# Fitting a nanobody to HMG-CoA reductase

A surface that mixes leucine, valine, isoleucine and proline with charged side chains and exposed backbone poses a chemical problem: a binder must cover the greasy parts without leaving buried polar groups unpaired. Here that surface belongs to hydroxymethylglutaryl-CoA reductase from a Chloroflexota bacterium. All structures and binding outcomes below are computed, not measured.

Target sequence, possibly one domain of the protein: MLLIPPALLSKLYVKGSLNCSPENSEFKLKNVLAPSTIIGFEKVEVDGAPYPLDKVLLSKKNSVRLAASVTPQAPFLLNINEEVKVTLEGLKLSPGFHRIALHLESKEVGEVEIPVEDTVWES

Starting nanobody: QVQLVESGGGLVQAGDSLRLSCAASGRTSGVYLDGWFRQALGKEREFVAVINSALGDTYYTDSVKGRFTISRDNAKNTVYLQMNSLKPEDTAVYYCARLVFYYNDDTGSYDLSEYWGQGTQVTVSS

The predicted pose of the binder on its target:
């Protein structure tokens, strides 16, 4: 069993990609570590508070999946160097520092936490 | 198939340096991670450092950042762990590993093949 610390997984976040519109917030992850078969999401947190998984969208190329729809029978594949856009529908972030955490399960390495930390600027 | 053979362990004093080597036999296609893990007596095996075959990026556990350096010599198919400023808490059996990821068309998912060395003891006396 491989234990991967969250500090390592913070490198998947594309720095500066946290973007807030009037209706949504979004950011990008780039898989710079190893190919993964994502078989589920445990939770998504925004500034320490849980965010509904049925409002979290995963976009890769021209396909879109709800995080809530990811299961071992319908996994989300992410190869090395692939980029995924994560959209939090209905999330409005005030200007300032924010922390988002994705808690998910990889078939290959087990439970992982991906931290996303960035500053939202006034536009 | 890949076989991994570690060398370079030993007994040293706190503050000393050691360099561990992991020679791999055979070639690996695709994406893989080469890394070092360690297991102290009575504890679970823990991650120390990895280097990514596709990007060459390196990653370290917090307790060894700034002291240990992982590197790879592709011509010799060998991975190294340079351990500087050793502390008694670094005492452990050190294992090298190659983690090979490949897409399995039959299952529609990735598979992981793990290759481990036999381990080499590092003991750091105060």
């Amino acid at each position: 069993m491989l234990l991967i610390p969250p500090a390592l997984l913070s490198k998947l976040y594309v720095k500066g990609s946290l973007n807030c519109s009037p209706e949504n917030s979004e950011f990008k992850l780039k898989n710079v570590l190893a190919p993964s078969t994502i078989i589920g999401f445990e939770k998504v947190e925004v500034d320490g508070a849980p965010y509904p998984l049925d409002k979290v969208l995963l976009s890769k190329k021209n396909s879109v999946r709800l995080a809530a729809s990811v299961t071992p029978q319908a996994p989300f594949l992410l190869n090395i160097n692939e980029e995924v856009k994560v959209t939090l529908e209905g999330l409005k972030l005030s200007p300032g520092f924010h922390r988002i955490a994705l808690h998910l399960e990889s078939k290959e390495v087990g439970e992982v936490e991906i931290p996303v930390e960035d500053t939202v600027w006034e536009s | 198939q890949v076989q991994l053979v570690e060398s370079g362990g030993g007994l040293v004093q706190a503050g000393d340096s050691l360099r561990l080597s992991c020679a791999a036999s055979g070639r690996t296609s695709g994406v893989y991670l080469d890394g070092w893990f360690r297991q102290a007596l009575g504890k679970e095996r823990e991650f120390v450092a990895v280097i990514n075959s596709a990007l060459g990026d390196t990653y370290y556990t917090d307790s060894v950042k700034g002291r240990f350096t992982i590197s790879r010599d592709n011509a010799k198919n060998t991975v190294y762990l340079q351990m500087n400023s050793l502390k008694p808490e670094d005492t452990a059996v050190y294992y090298c590993a190659r983690l090979v990821f490949y897409y399995n068309d039959d299952t529609g998912s990735y598979d992981l093949s793990e290759y481990w060395g036999q381990g080499t003891q590092v003991t750091v006396s105060s």

Numbering is sequential along each chain and follows no antibody scheme. Every swap is in the nanobody, whose binding loops are CDR1, CDR2 and CDR3.

## The three loops and their footprint

Problem: Leu55 in CDR2 rests on target Val32 and Ile80, while Asp57 has no steady partner. Judge Leu55→Ile with Asp57→Phe: does predicted binding drop?

Solution: No, it climbs, and both swaps enter the running best. Ile55 touches target Val32 and Asn81, and Phe57 covers target Lys11, Val32 and Leu33. The ring probably buries nonpolar surface that aspartate leaves open, though neither swap is tested alone.

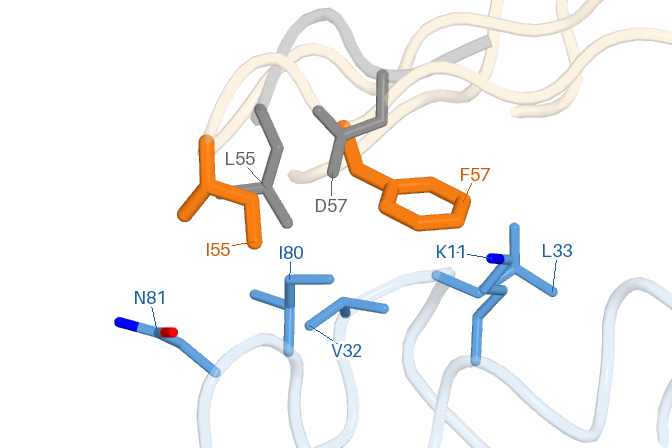
Leu55→Ile and Asp57→Phe, with old side chains gray, new ones orange, and target Lys11, Val32, Leu33, Ile80 and Asn81 blue. Each close-up shows one of several predicted models, with close polar atoms joined by dashes; the text goes by what most predictions agree on, which may be fewer bonds.

Problem: Val31 in CDR1 touches target Pro35 and Ile80, and Phe101 in CDR3 meets target Ala34, Pro35 and Glu108. Does Val31→Trp with Phe101→Met compromise predicted binding relative to the running best?

Solution: Yes, severely. No reliable pose emerges, so contacts cannot explain the loss. Tryptophan may crowd the target's proline, while flexible methionine may replace a flat ring poorly.

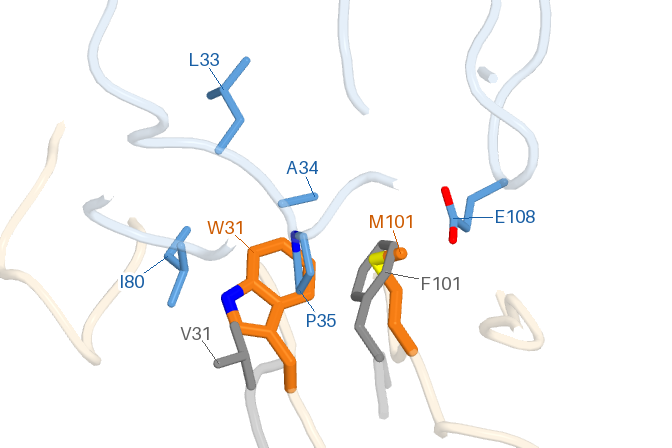
Val31→Trp and Phe101→Met near target Ala34, Pro35, Ile80 and Glu108.

Problem: Phe57 covers target Lys11, Val32 and Leu33. Tyr110 in CDR3 lies against target Pro35, Ser36, Thr37, Leu77 and Glu108, its backbone hydrogen-bonded to target Thr37 and Lys107. Is Phe57→Met with Tyr110→Trp expected to make the binder stick better?

Solution: No, predicted binding worsens. Met57 keeps the same partners. Trp110 retains the backbone bonds, trades target Leu77 for Asn79, and bonds to the backbone of target Leu78. These contacts offer no clear reason for the decline.

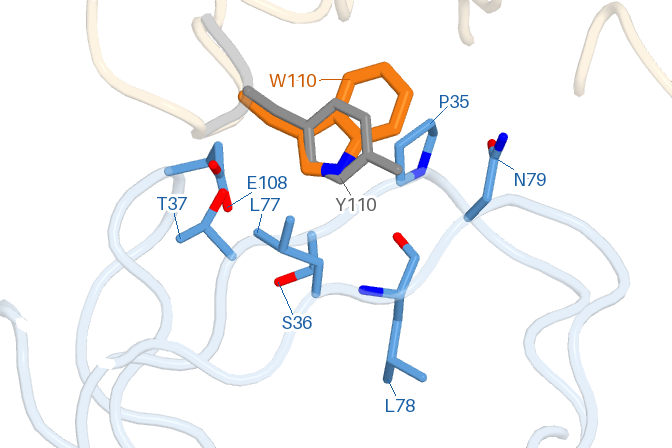
Tyr110→Trp among target Pro35, Thr37, Leu77, Leu78 and Asn79.

Problem: Tyr59 in CDR2 leans on target Pro5 and the helical Leu8 and Lys11. Asp111 in CDR3 forms a salt bridge with target Lys107. Estimate whether Tyr59→Gln with Asp111→Trp improves, impairs or maintains binding.

Solution: It is predicted to impair binding greatly. Gln59 misses target Pro5, Trp111 finds no lasting partner, and binder Tyr110 loses its backbone bond to target Lys107. Removing the charge pair may loosen this stretch of CDR3.

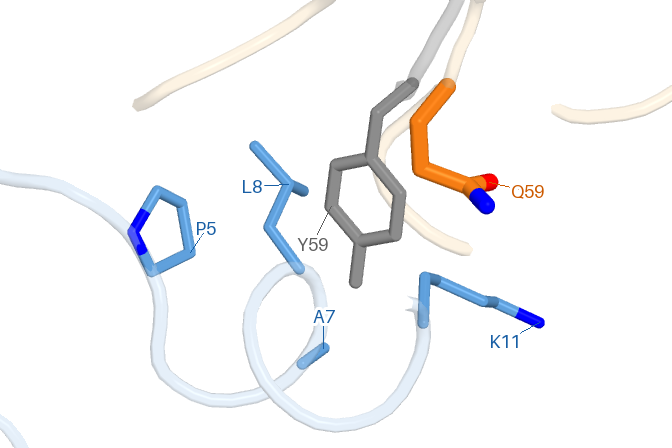
Tyr59→Gln beside target Pro5, Ala7, Leu8 and Lys11.

Problem: Tyr59 meets target Pro5, Leu8 and Lys11, and Phe101 meets target Ala34, Pro35 and Glu108. Judge Tyr59→His with Phe101→Arg: does modelled binding drop?

Solution: Yes, steeply, and the candidate cannot be placed with confidence. Histidine offers the helix a smaller ring, and arginine brings charge to a largely nonpolar spot. Either could be responsible.

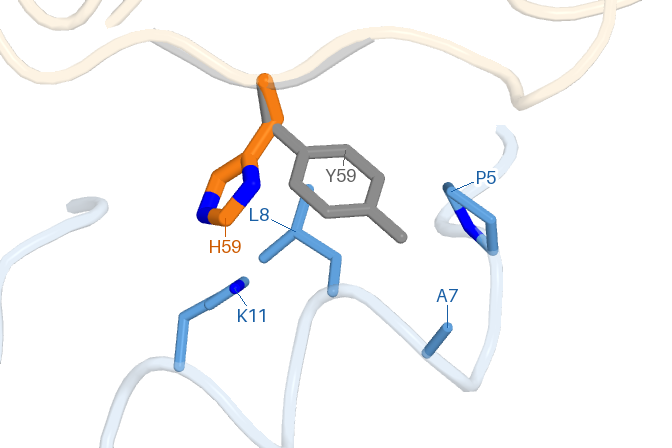
Tyr59→His overlaid on the running best's pose, near target Pro5, Leu8 and Lys11.

## Around target Leu33, Ala34 and Pro35

Problem: Val31 touches target Pro35 and Ile80, and Ala54 in CDR2 shares that isoleucine. Does Val31→Leu with Ala54→Gly compromise computed binding?

Solution: Yes, by a wide margin. Leu31 keeps both partners, but Gly54 has none, and binder Tyr110 loses its backbone bond to target Thr37. Glycine's missing methyl and extra flexibility may matter, or the longer leucine may nudge CDR3.

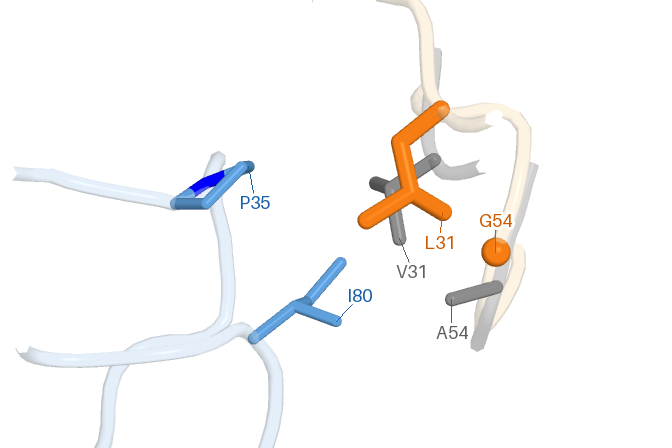
Val31→Leu and Ala54→Gly beside target Pro35 and Ile80.

Problem: The binder's Leu33, in CDR1, sits against the target's Leu33 and Ala34. Asn52 in CDR2 hydrogen-bonds to the backbone of target Val32 and Leu33. Is Leu33→Phe with Asn52→Trp predicted to tighten binding?

Solution: No, it is predicted to weaken it. Phe33 touches only target Ala34. Trp52 contacts target Leu33 and Ala34 and keeps the bond to Leu33, but not to Val32. Binder Ala54 and Ile55 also lose contacts, suggesting that the added bulk displaces CDR2.

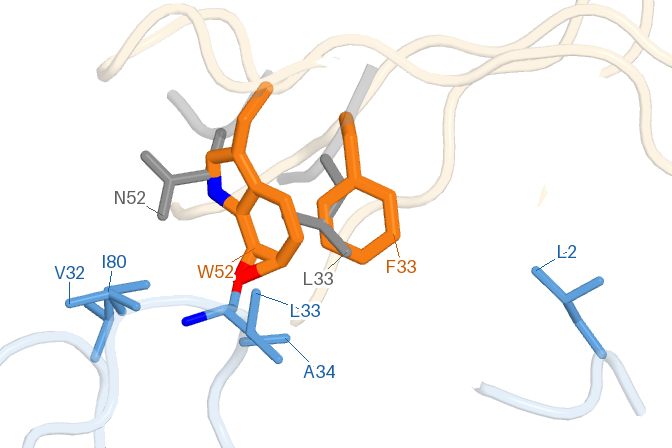
Leu33→Phe and Asn52→Trp near target Val32, Leu33, Ala34 and Ile80.

Problem: Binder Leu33 spans target Leu33 and Ala34, while Gly108 in CDR3 only grazes target Pro75 and Leu77. Estimate how Leu33→Val with Gly108→Arg affects binding.

Solution: Predicted binding is impaired. Val33 reaches only target Ala34, and Arg108 merely brushes target Leu77. Both valine and phenylalanine lose the target's Leu33, so leucine's particular shape may count for more than greasiness alone.

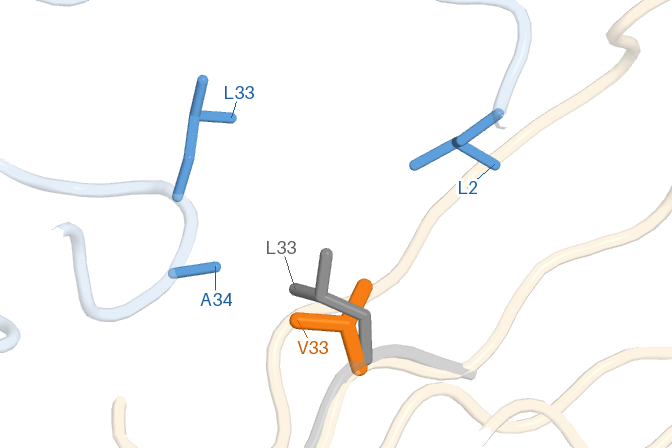
Leu33→Val beside target Leu2, Leu33 and Ala34.

## CDR3 and the neighbouring loops

Problem: Phe101 lies on target Ala34, Pro35 and Glu108, and Asp111 pairs with target Lys107. Judge Phe101→Tyr with Asp111→Leu: does predicted binding drop?

Solution: Yes, sharply, leaving no trustworthy pose to inspect. Leucine cannot form the salt bridge, and the added hydroxyl may lack room or a partner, but the two effects cannot be separated.

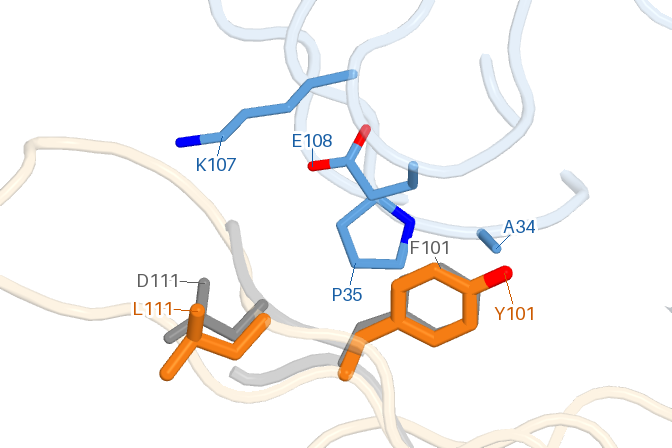
Phe101→Tyr and Asp111→Leu near target Ala34, Pro35, Lys107 and Glu108.

Problem: Phe57 covers target Lys11, Val32 and Leu33. Ser109 in CDR3 touches target Thr37 and Lys107, hydrogen-bonding to the lysine. Does Phe57→Asn with Ser109→Thr compromise modelled binding?

Solution: Yes, it does. Thr109 preserves the hydrogen bond and the contact with target Thr37, whereas Asn57 only skims target Val32. Lost ring packing seems the likelier cause.

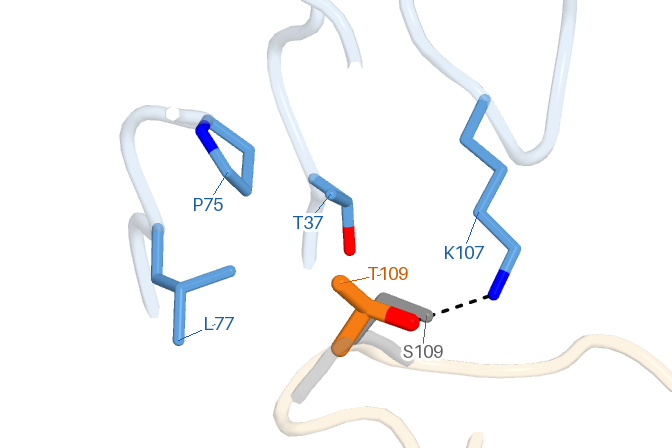
Ser109→Thr among target Thr37, Pro75, Leu77 and Lys107.

Problem: Tyr110 nestles among target Pro35, Ser36, Thr37, Leu77 and Glu108, while Leu112 scarcely reaches that glutamate. Would you expect Tyr110→His with Leu112→Asn to make the binder stick better?

Solution: No, computed binding is far worse. Asn112 bonds to the backbone of target Glu108, but His110 touches only that residue and loses its backbone bonds. The smaller ring probably fails to keep the loop seated.

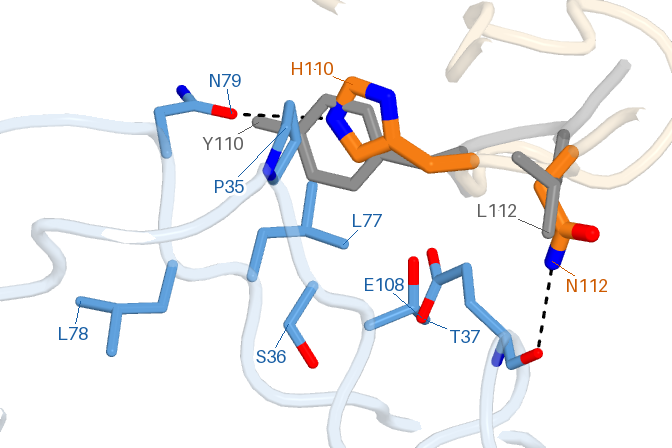
Tyr110→His and Leu112→Asn near target Pro35, Thr37, Leu77 and Glu108.

Problem: Ile55 touches target Val32 and Asn81, and Tyr110 bridges target Pro35, Thr37, Leu77 and their neighbours. Estimate whether Ile55→Ser with Tyr110→Arg improves, impairs or maintains binding.

Solution: The prediction is a large impairment, with no dependable pose. Serine gives up nonpolar surface, and arginine probably cannot reproduce tyrosine's fit.

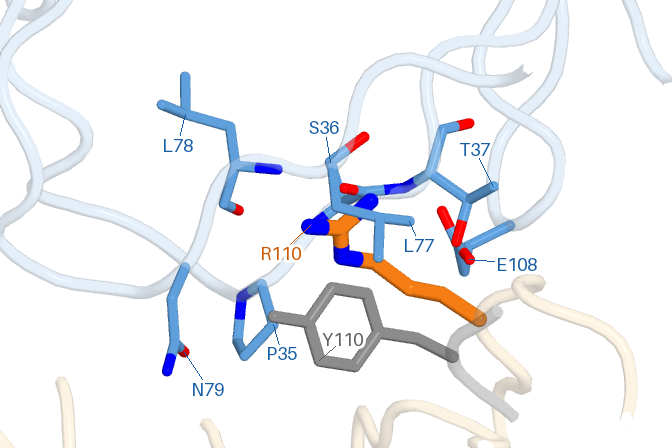
Tyr110→Arg overlaid on the running best's pose, near target Pro35, Thr37, Leu77 and Glu108.

Problem: In CDR3, Tyr103 rests on target Leu77, and Ser113 makes no consistent contact. Judge Tyr103→Phe with Ser113→Thr: does predicted binding drop?

Solution: No, it climbs, and this candidate becomes the running best. Phe103 stays on target Leu77, Thr113 still lacks a steady partner, and binder Leu112 settles against target Glu108. A less polar ring may suit the target's leucine, or threonine may steady the loop; the contacts do not say which.

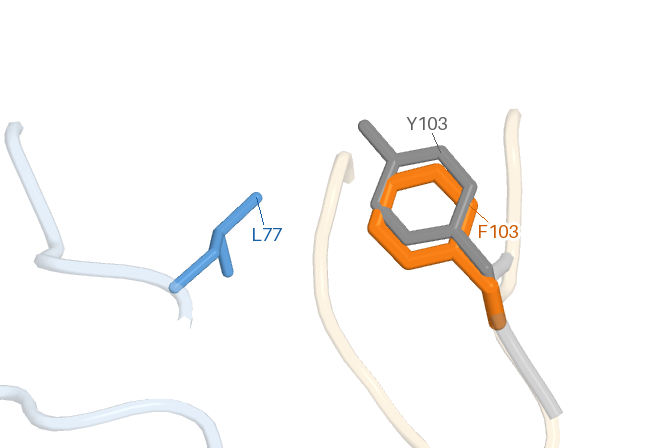
Tyr103→Phe beside target Leu77.

## Around target Val32 and its neighbours

Problem: Binder Leu33 touches target Leu33 and Ala34, and Ala54 touches target Ile80. Does Leu33→Arg with Ala54→Val compromise predicted binding relative to the running best?

Solution: Yes, heavily, and the pose becomes uncertain. Arginine would put a charge against nonpolar residues, and valine may be too wide for alanine's place.

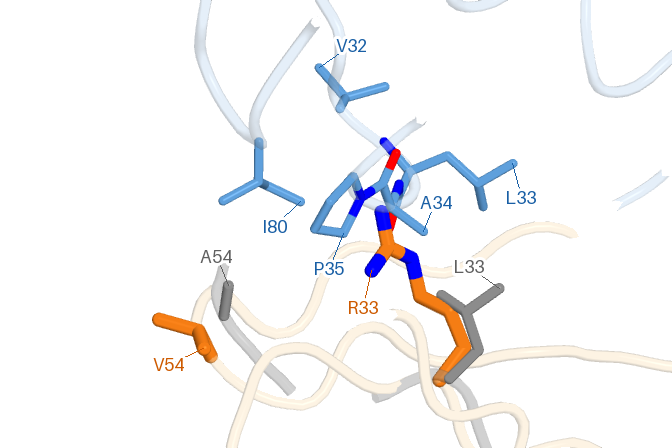
Leu33→Arg and Ala54→Val overlaid on the running best's pose, near target Leu33, Ala34 and Ile80.

Problem: Phe57 lies across target Lys11, Val32 and Leu33, while Ser109 touches target Thr37 and bonds to target Lys107. Is Phe57→Glu with Ser109→Ile expected to improve the grip?

Solution: No, modelled binding is much worse, and the pose shifts. Glu57 keeps only target Val32, and Ile109 moves to target Pro35 and Glu108. Losing both ring packing and a hydrogen bond plausibly lets the nanobody slide.

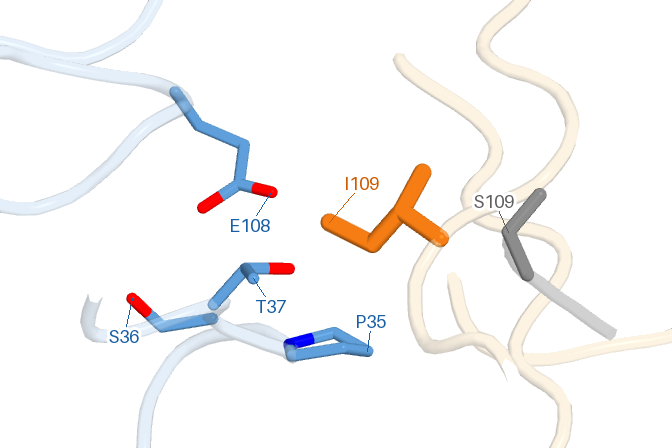
Ser109→Ile, with the old binder overlaid on the candidate's pose, near target Pro35, Ser36, Thr37 and Glu108.

## The whole interface

The best design carries Leu55→Ile, Asp57→Phe, Tyr103→Phe and Ser113→Thr. Its predicted binding is far better than that of the starting nanobody, and its interface is modelled with moderate confidence.

Final sequence: QVQLVESGGGLVQAGDSLRLSCAASGRTSGVYLDGWFRQALGKEREFVAVINSAIGFTYYTDSVKGRFTISRDNAKNTVYLQMNSLKPEDTAVYYCARLVFYFNDDTGSYDLTEYWGQGTQVTVSS

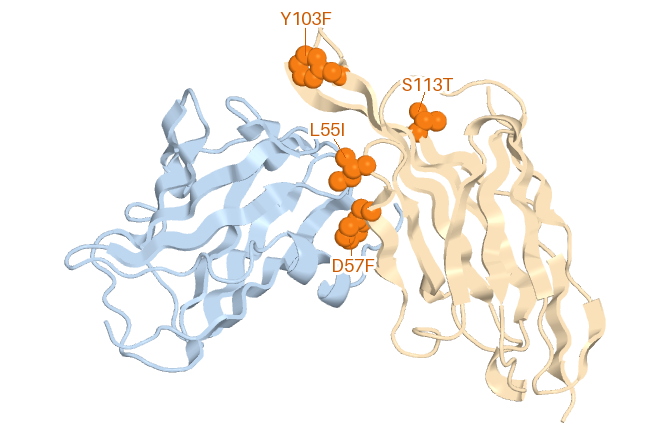
The final complex, with the target pale blue, the binder pale orange, and side chains that differ from the start as orange spheres.

Because swaps come in pairs, preferences at single positions are inferences. In CDR3, the predictions favor Tyr110 seated among target Pro35, Thr37 and Leu77 with its backbone bonds intact, flanked by small, polar Ser109 and acidic Asp111, both facing target Lys107. They also favor aromatic cover: Phe57 on target Val32 and Leu33, Tyr59 on the helix, Phe101 on target Ala34 and Pro35, and Phe103 on target Leu77.

Between these rings, the predictions favor closely fitted aliphatic side chains at binder Val31, Leu33, Ala54 and Ile55, with Asn52 satisfying the target's backbone. They argue against adding bulk at binder positions 31 and 52, resizing 33 or 54, placing charge on the nonpolar patch, replacing Phe101 or Tyr110 even with similar rings, and giving up the salt bridge.